A binder for this site on NrdR, the transcriptional repressor of Actinobacillus pleuropneumoniae serotype 3, had to reconcile two kinds of chemistry. The target's strands displayed several arginines, while the adjoining loops and helical surface mixed acids and lysines with nonpolar side chains. Covering such a surface displaces water from charged and oily groups alike.

The target sequence, which may be one domain of the protein: MRCPFCAAEETKVVDSRLAADGYQIRRRRECTSCKERFTTFESAELVVPYVIKNNGNRVPSDANKLRVSLSRALEKRPVSADDLEKAISKIIIQLQSTGEREVPSKLVGSLAMDALKQLDKVAYIRFASVYLSFDDIEEFTKEIEKLRE

The starting design, a minibinder of 94 residues: GKYSATLADGSIVEADVDPKDPRRSTATLRRPNGDLIPLRYVPDDKPSDDFLAKLEDDGRTVELDLAKTGKPDTVDADLPQGYQWFSVRLRRIQ

Predicted complex (target, then binder):
Amino acid sequence: MRCPFCAAEETKVVDSRLAADGYQIRRRRECTSCKERFTTFESAELVVPYVIKNNGNRVPSDANKLRVSLSRALEKRPVSADDLEKAISKIIIQLQSTGEREVPSKLVGSLAMDALKQLDKVAYIRFASVYLSFDDIEEFTKEIEKLRE
Amino acid sequence: GKYSATLADGSIVEADVDPKDPRRSTATLRRPNGDLIPLRYVPDDKPSDDFLAKLEDDGRTVELDLAKTGKPDTVDADLPQGYQWFSVRLRRIQ
């Protein structure tokens, strides 16, 4: 690998560790010429599928759109920014693991609800009340009952 | 020495690296909303000459690894955002 500081052709690995629950390899490298040390990360190169809206339109998957939606549901909830970012990463990994080029928007919505259910049950109910468009109180009550442990 | 950098999300990482005993090193992570997360040394199961210190918060939900750059005016900090790890170069401020 070429050195990003001096452009010398060769850098050597001096340490390797797994990161991101095994989804990345973290490597420390040293330039054989200028002796700068730096970190590189290896991860799988996978395509994130497009999302097919209910109207048939295709839009690219967007981690920022997920972040905005989940943050709104988690407003004033005791959930850290780090746990939110882990949830977003997990949703993207789940979409990639389908192996599909396209996924329906309802799959994305269901993954978002599953993530919120693990993060905060109040946020889950906030999101579900909008996303599922409950027609009556019995449907809403059924969703609350799913949260009982 | 003290080292600092601003992350892409506006967070500020500040590390206090003890030149005589890296195990006494500390750091703080300040989020854009003002939250301050103190990080303290924890033992590393796989020590190497390259890594100075592994630091964690009290809840063990935030972690940061300090590593040598080969130059005294900088250190590298490796830390996660979600499942994705990234590296930031901290520069000496004191």
């Amino acid at each position: 690998m070429r050195c990003p500081f001096c452009a010398a052709e060769e850098t050597k690995v001096v340490d390797s560790r797994l990161a991101a629950d095994g989804y990345q390899i973290r490597r420390r490298r040293e330039c054989t010429s200028c002796k700068e040390r730096f970190t590189t990360f290896e991860s799988a190169e996978l395509v994130v599928p497009y999302v097919i809206k209910n109207n048939g339109n295709r839009v690219p998957s967007d981690a920022n759109k997920l972040r905005v939606s989940l943050s709104r549901a988690l407003e004033k909830r005791p959930v850290s920014a780090d746990d939110l970012e882990k949830a977003i990463s997990k949703i993207i990994i789940q979409l990639q693991s389908t192996g599909e080029r396209e996924v329906p928007s309802k799959l994305v919505g269901s993954l978002a609800m599953d993530a919120l259910k693990q993060l905060d049950k109040v946020a889950y109910i906030r999101f579900a009340s909008v996303y599922l468009s409950f027609d009556d109180i019995e449907e809403f009550t059924k969703e609350i009952e799913k949260l009982r442990e | 020495g003290k080292y600092s950098a601003t992350l892409a999300d506006g967070s500020i990482v500040e590390a206090d690296v003890d030149p005589k005993d890296p195990r006494r090193s500390t750091a703080t992570l300040r989020r854009p909303n003002g939250d301050l997360i103190p990080l303290r040394y924890v033992p590393d199961d796989k020590p190497s000459d390259d890594f100075l210190a592994k630091l964690e918060d009290d809840g063990r939900t935030v972690e940061l690894d300090l590593a040598k750059t080969g130059k005294p005016d900088t250190v590298d900090a490796d830390l996660p955002q979600g499942y994705q790890w990234f590296s930031v170069r901290l520069r000496r401020i004191q």

Nothing was measured in a lab: the structures and the effect of every mutation were computed predictions. Each round was built on the current lead, initially the starting design, and compared with it. All mutations were in the binder.

## Round 1: position 71

With p.Lys71Gly, the design ranked about the same, and the mutation was not kept. This loop lysine had lain against the target's Glu36 and formed a salt bridge with it, whereas glycine made no lasting contact. The binder's Gly70 gained a backbone hydrogen bond to that glutamate as its Thr69 lost one to target Arg37, so new contacts may have offset the losses.

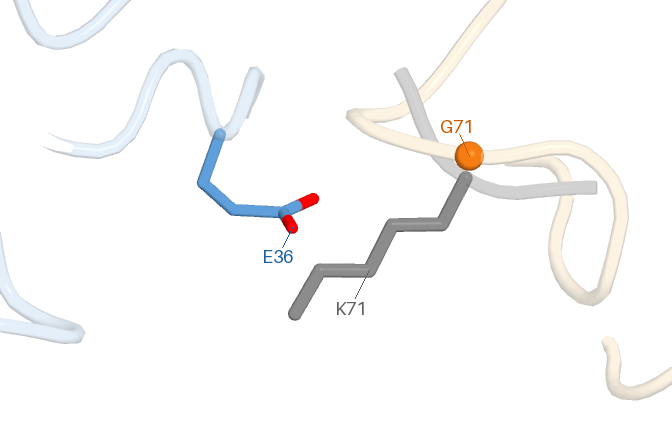
The p.Lys71Gly mutation beside target Glu36, with the old side chain in gray, the new one in orange and the target's residues in blue. In every panel, a dashed line is a polar contact in that particular model; some don't hold up in repeat predictions, and the text doesn't count them.

## Round 2: position 84

The mutation p.Gln84Phe gave a better predicted binder, which became the current lead. Glutamine, on the binder's eighth strand, had offered a hydrogen bond to target Gln24. Phenylalanine instead nestled among the target's Ala20, Tyr23, Gln24, Ser89 and Ile93, and the binder's neighbouring Tyr83 also reached Tyr23 and Ile93 in that patch. The likely benefit was burial of nonpolar surface where a loop and a helix of the target met, a job that suits a ring better than an amide.

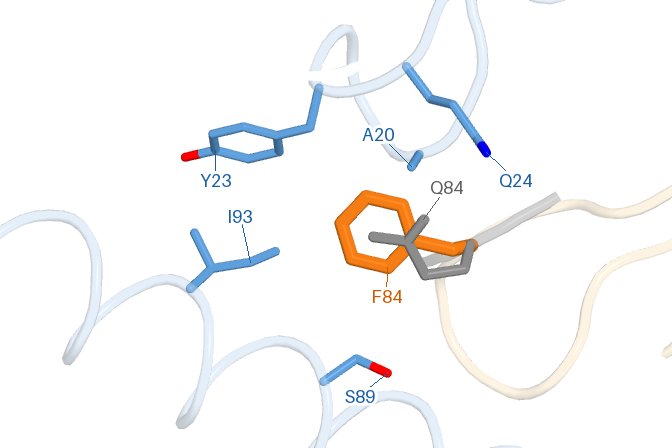
Close-up of p.Gln84Phe with target Ala20, Tyr23, Gln24, Ser89 and Ile93.

## Round 3: position 47

After p.Pro47Ala the ranking was essentially unchanged, so proline stayed. It had only grazed target Arg17 from a loop, and alanine found no regular partner. The binder's Phe51 drew away from target Asp15 and Arg28, while its Asp50 settled against target Arg37. Little seemed to depend on proline's rigidity here.

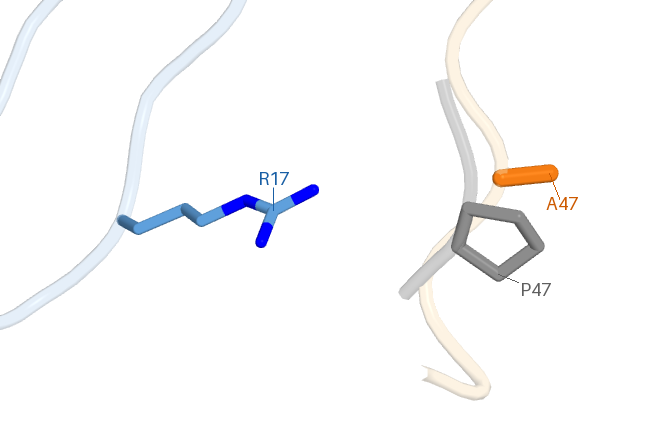
The site of p.Pro47Ala, shown with target Arg17.

## Round 4: positions 50, 83 and 86

The combination p.Asp50Tyr + p.Tyr83Phe + p.Phe86Ile ranked higher, and all three mutations were carried forward. In its loop, Asp50 had formed salt bridges with target Arg28 and Arg37. Tyrosine lay against target Arg17 and Arg26 instead, and the binder's Asp49 took over both bridges, so the loop acquired an aromatic contact while keeping its charge pairing. The binder's Lys46 and Phe51 lost contacts with target Arg17.

At loop position 83, removing the hydroxyl cost a hydrogen bond to target Asp21 but left the ring on much the same patch. Strand residue 86 only brushed target Phe41, before and after. Because the mutations arrived together, none could be given the credit.

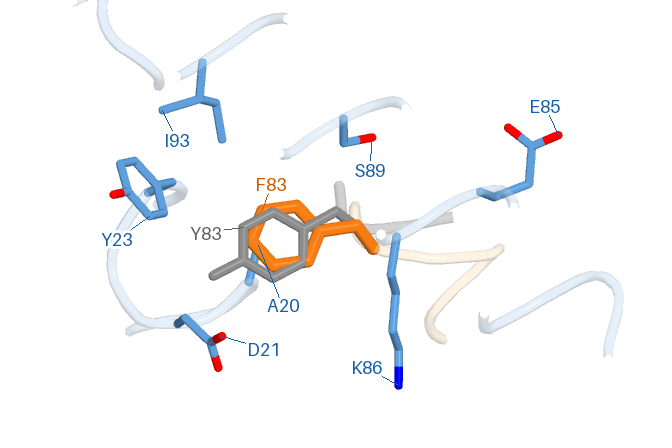
View of p.Tyr83Phe among target Ala20, Asp21, Tyr23, Glu85, Lys86, Ser89 and Ile93.

## Round 5: position 76

The design carrying p.Asp76Leu came out level with the current lead and was set aside. Aspartate, on the seventh strand, had formed a salt bridge with target Arg28. Leucine still touched that arginine and reached target Phe38 as well. The binder's Asp49 also lost its bridge to the arginine, but its Asp78 formed a new one, suggesting that nearby acids could cover for one another.

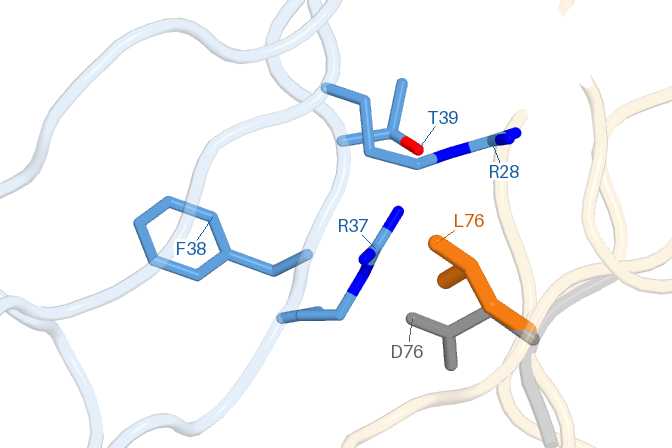
Target Arg28, Arg37, Phe38 and Thr39 around p.Asp76Leu.

## Round 6: position 48

Introducing p.Ser48Arg made no clear difference to the ranking, and serine was retained. The loop serine had skimmed target Asp15 and Arg17. Arginine lay against the latter, bringing two positive charges close, while the binder's Asp49 lost hold of target Arg28 and its Tyr50 left target Arg26. Any benefit from the added contact may have been cancelled by these costs.

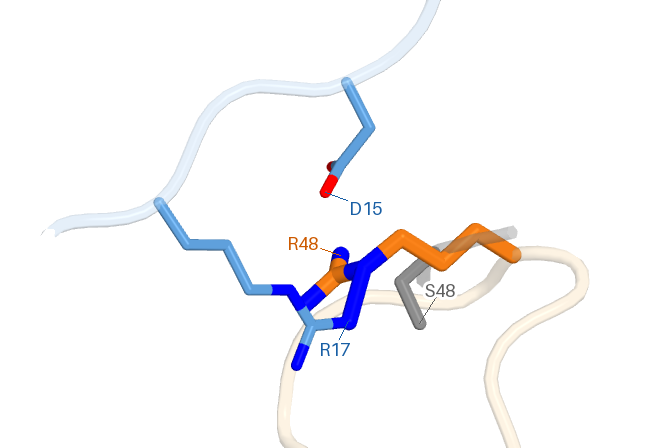
Close-up of p.Ser48Arg with target Asp15 and Arg17.

## Round 7: position 86

Neither a better nor a poorer predicted binder resulted from p.Ile86Val, and the current lead stood. Both side chains made only glancing contact with target Phe41, and nothing else shifted at the interface. Both are also beta-branched and comfortable in a strand, which probably made the missing carbon unimportant.

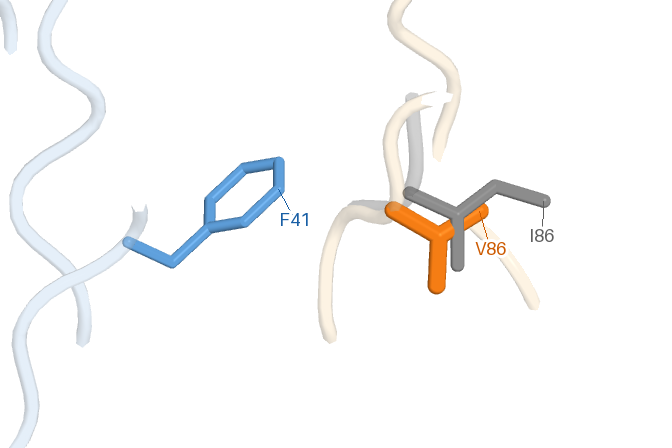
The p.Ile86Val mutation beside target Phe41.

## Round 8: position 67

The p.Ala67Lys variant ranked much like the current lead and was not adopted. Alanine, on the sixth strand, had rested against target Arg28. Lysine preserved that contact but placed its charge near target Arg17 and Arg26, and the binder's Tyr50 lost its packing against both. Like charges would ordinarily be unfavourable, and the contacts did not explain why no penalty appeared.

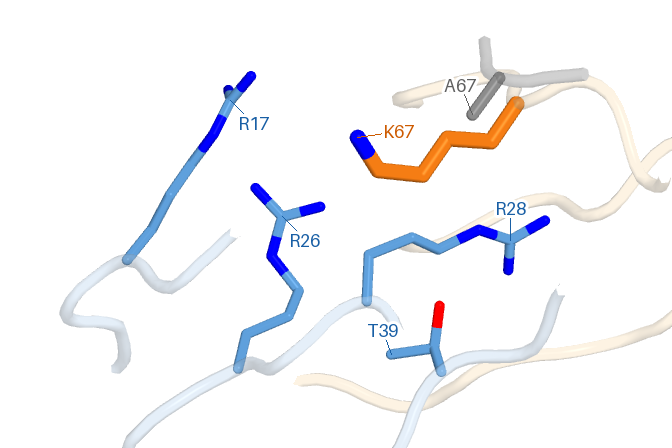
View of p.Ala67Lys with target Arg17, Arg26, Arg28 and Thr39.

## Round 9: position 83

With p.Phe83Leu, the design ranked higher and took over as the current lead. Leucine kept the ring's contacts with target Ala20, Asp21 and Ser89, gave up target Tyr23, Lys86 and Ile93, and added packing against target Lys90 and a backbone hydrogen bond to target Ser89. Next door, the binder's Phe84 gained contact with target Tyr23 and lost it with target Ser89.

A smaller nonpolar residue may have let the two neighbours share the patch more comfortably. The backbone bond was not unique to leucine, however, since Tyr83 had made it in the starting design.

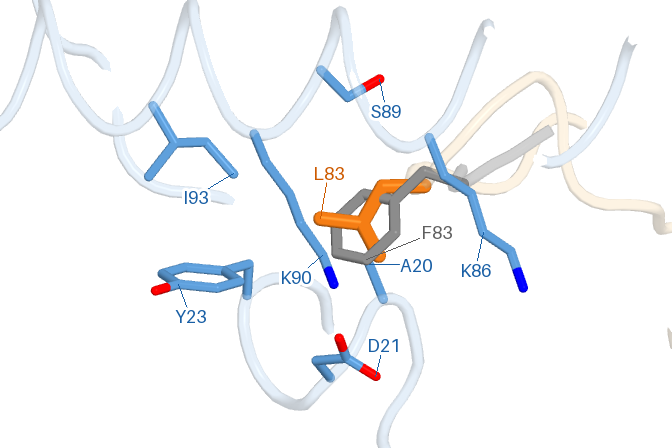
Target Ala20, Asp21, Tyr23, Lys86, Ser89, Lys90 and Ile93 around p.Phe83Leu.

## Round 10: position 84

The mutation p.Phe84Asn produced a far poorer predicted binder and was discarded. Phenylalanine had touched target Ala20, Tyr23, Gln24 and Ile93, of which asparagine reached only Gln24. The binder's Leu83 also came away from target Ala20 and Asp21. Together with round 2, this suggested that the patch needed nonpolar bulk: both amides tried here ranked below the ring, which may also have supported its neighbour's packing.

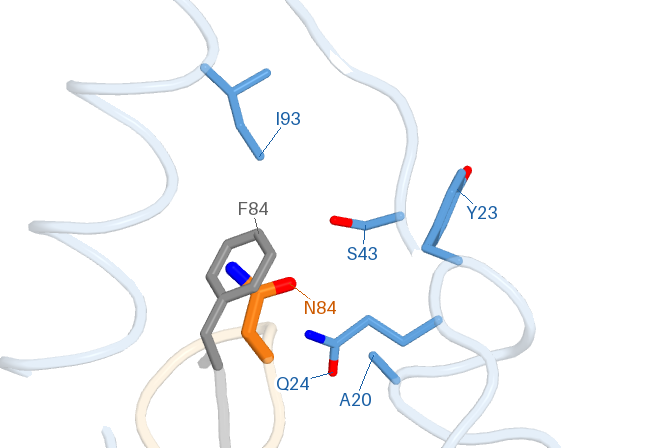
Close-up of p.Phe84Asn with target Ala20, Tyr23, Gln24, Ser43 and Ile93.

## Round 11: position 71

The ranking held steady under p.Lys71His, so lysine remained. In the current lead it leaned on target Glu36 without the earlier salt bridge, and histidine replaced that contact with a hydrogen bond to the same residue. As glycine had also been tolerated, this side chain appeared to contribute little.

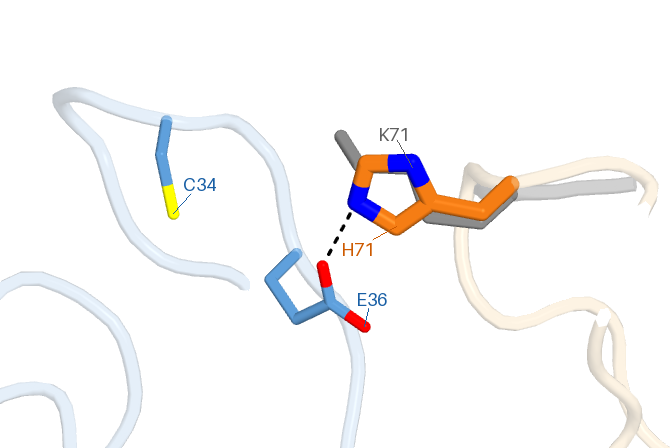
The site of p.Lys71His, shown with target Cys34 and Glu36.

## Round 12: position 89

The design with p.Arg89Ala ranked lower and was dropped. From the eighth strand, arginine had packed against target Phe5, paired with target Glu36 and donated a hydrogen bond to the backbone of target Arg37. Alanine did none of this, and the binder's Ser87 also lost its hydrogen bond to target Thr39. Arginine's mix of reach, charge and hydrogen bonding probably mattered, although alanine could not show which property counted most.

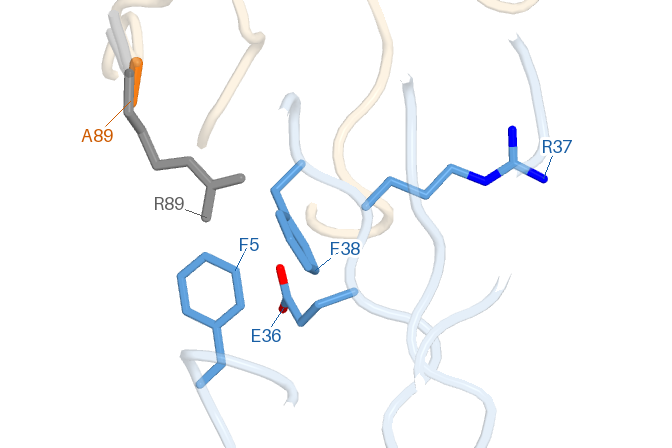
View of p.Arg89Ala with target Phe5, Glu36, Arg37 and Phe38.

## Round 13: positions 50, 60 and 61

Together, p.Tyr50Thr + p.Arg60Lys + p.Thr61Ser left the ranking about where it was, and none was kept. Tyrosine had lain across target Arg17, Arg26 and Arg28, hydrogen bonding to Arg26. Threonine touched target Asp15 and Arg28, and the binder's Asp49 lost its bridge to the latter. Of the other two loop positions, 60 had no persistent contact either way, and serine at 61 just skirted target Ser80, Asp82 and Asp83. Opposing effects could not be excluded from this round alone.

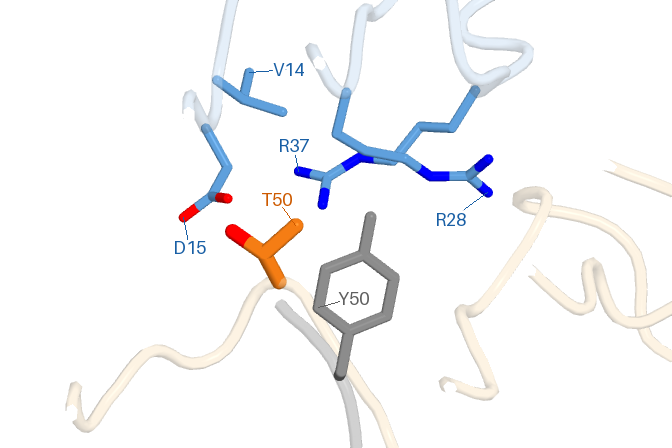
The p.Tyr50Thr mutation with target Val14, Asp15, Arg28 and Arg37, the old binder laid onto the new pose.

## Round 14: position 50

On its own, p.Tyr50Thr also ranked on a par with the current lead, which kept tyrosine. Threonine made only faint contact with target Val14, Asp15, Arg28 and Arg37, and the binder's Asp49 again lost its bridge to target Arg28. Tyrosine's extensive contacts thus appeared dispensable in this background, a further reason not to assign it the gain in round 4.

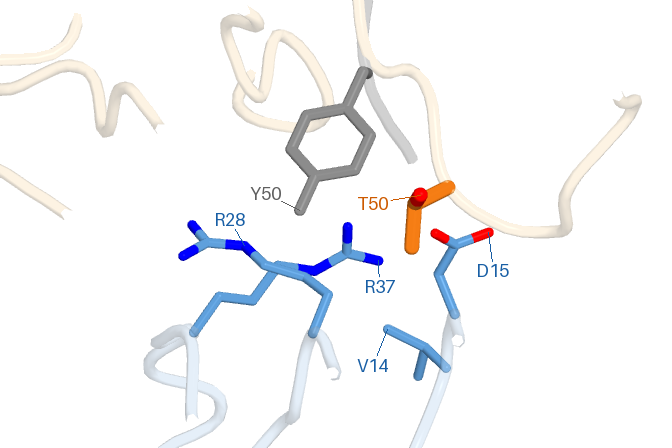
Target Val14, Asp15, Arg28 and Arg37 around p.Tyr50Thr alone, with the old binder superimposed on the new pose.

## Round 15: position 49

The mutation p.Asp49Glu yielded a comparable predicted binder and was not carried forward. The longer loop acid still touched target Val14, Asp15, Arg28 and Arg37 and kept the salt bridge to the last of these. It lost the bridge to target Arg28 and the backbone hydrogen bond to target Asp15. The exact geometry of this charge pairing seemed to matter little.

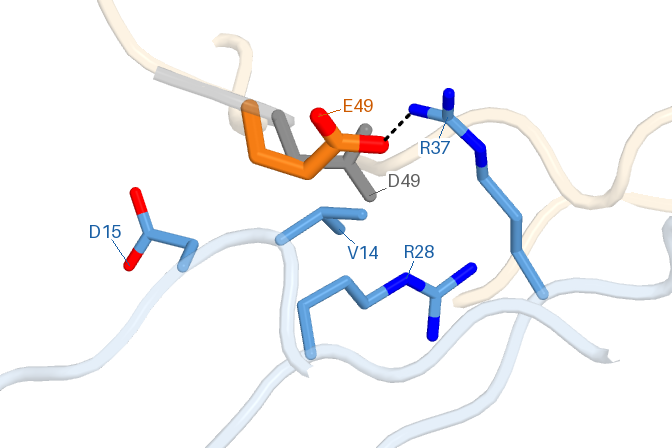
Close-up of p.Asp49Glu with target Val14, Asp15, Arg28 and Arg37.

## The resulting design

The best design overall came from round 9 and ranked far higher than the start, from which it differed by p.Asp50Tyr + p.Tyr83Leu + p.Gln84Phe + p.Phe86Ile. Its interface was predicted with confidence.

Its sequence: GKYSATLADGSIVEADVDPKDPRRSTATLRRPNGDLIPLRYVPDDKPSDYFLAKLEDDGRTVELDLAKTGKPDTVDADLPQGLFWISVRLRRIQ

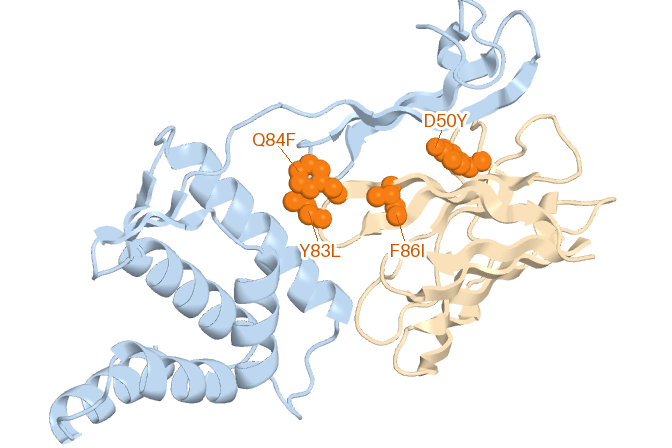
The whole final complex, with the target pale blue, the binder pale orange and the side chains that differ from the start as orange spheres.

## What this target wants from a binder

The predictions most clearly favoured nonpolar cover for the patch around target Ala20, Tyr23 and Ile93, with phenylalanine at binder position 84 and leucine rather than a second phenylalanine at 83. They also favoured arginine at binder position 89, reaching target Phe5, Glu36 and the Arg37 backbone. Between these, the binder's Trp85 and Ser87 lay against target Phe41, though neither was tested.

The binder's Asp49, Asp65, Asp76 and Asp78 met the target's arginines. Individual bridges from 49 and 76 appeared expendable, but removing the acids as a group was never tried. Binder positions 47, 48, 50, 67, 71 and 86 tolerated the single mutations made there, and added positive charge near target Arg17 brought no gain. The changes the predictions argued against were a polar amide at binder position 84 and cutting its Arg89 back to alanine.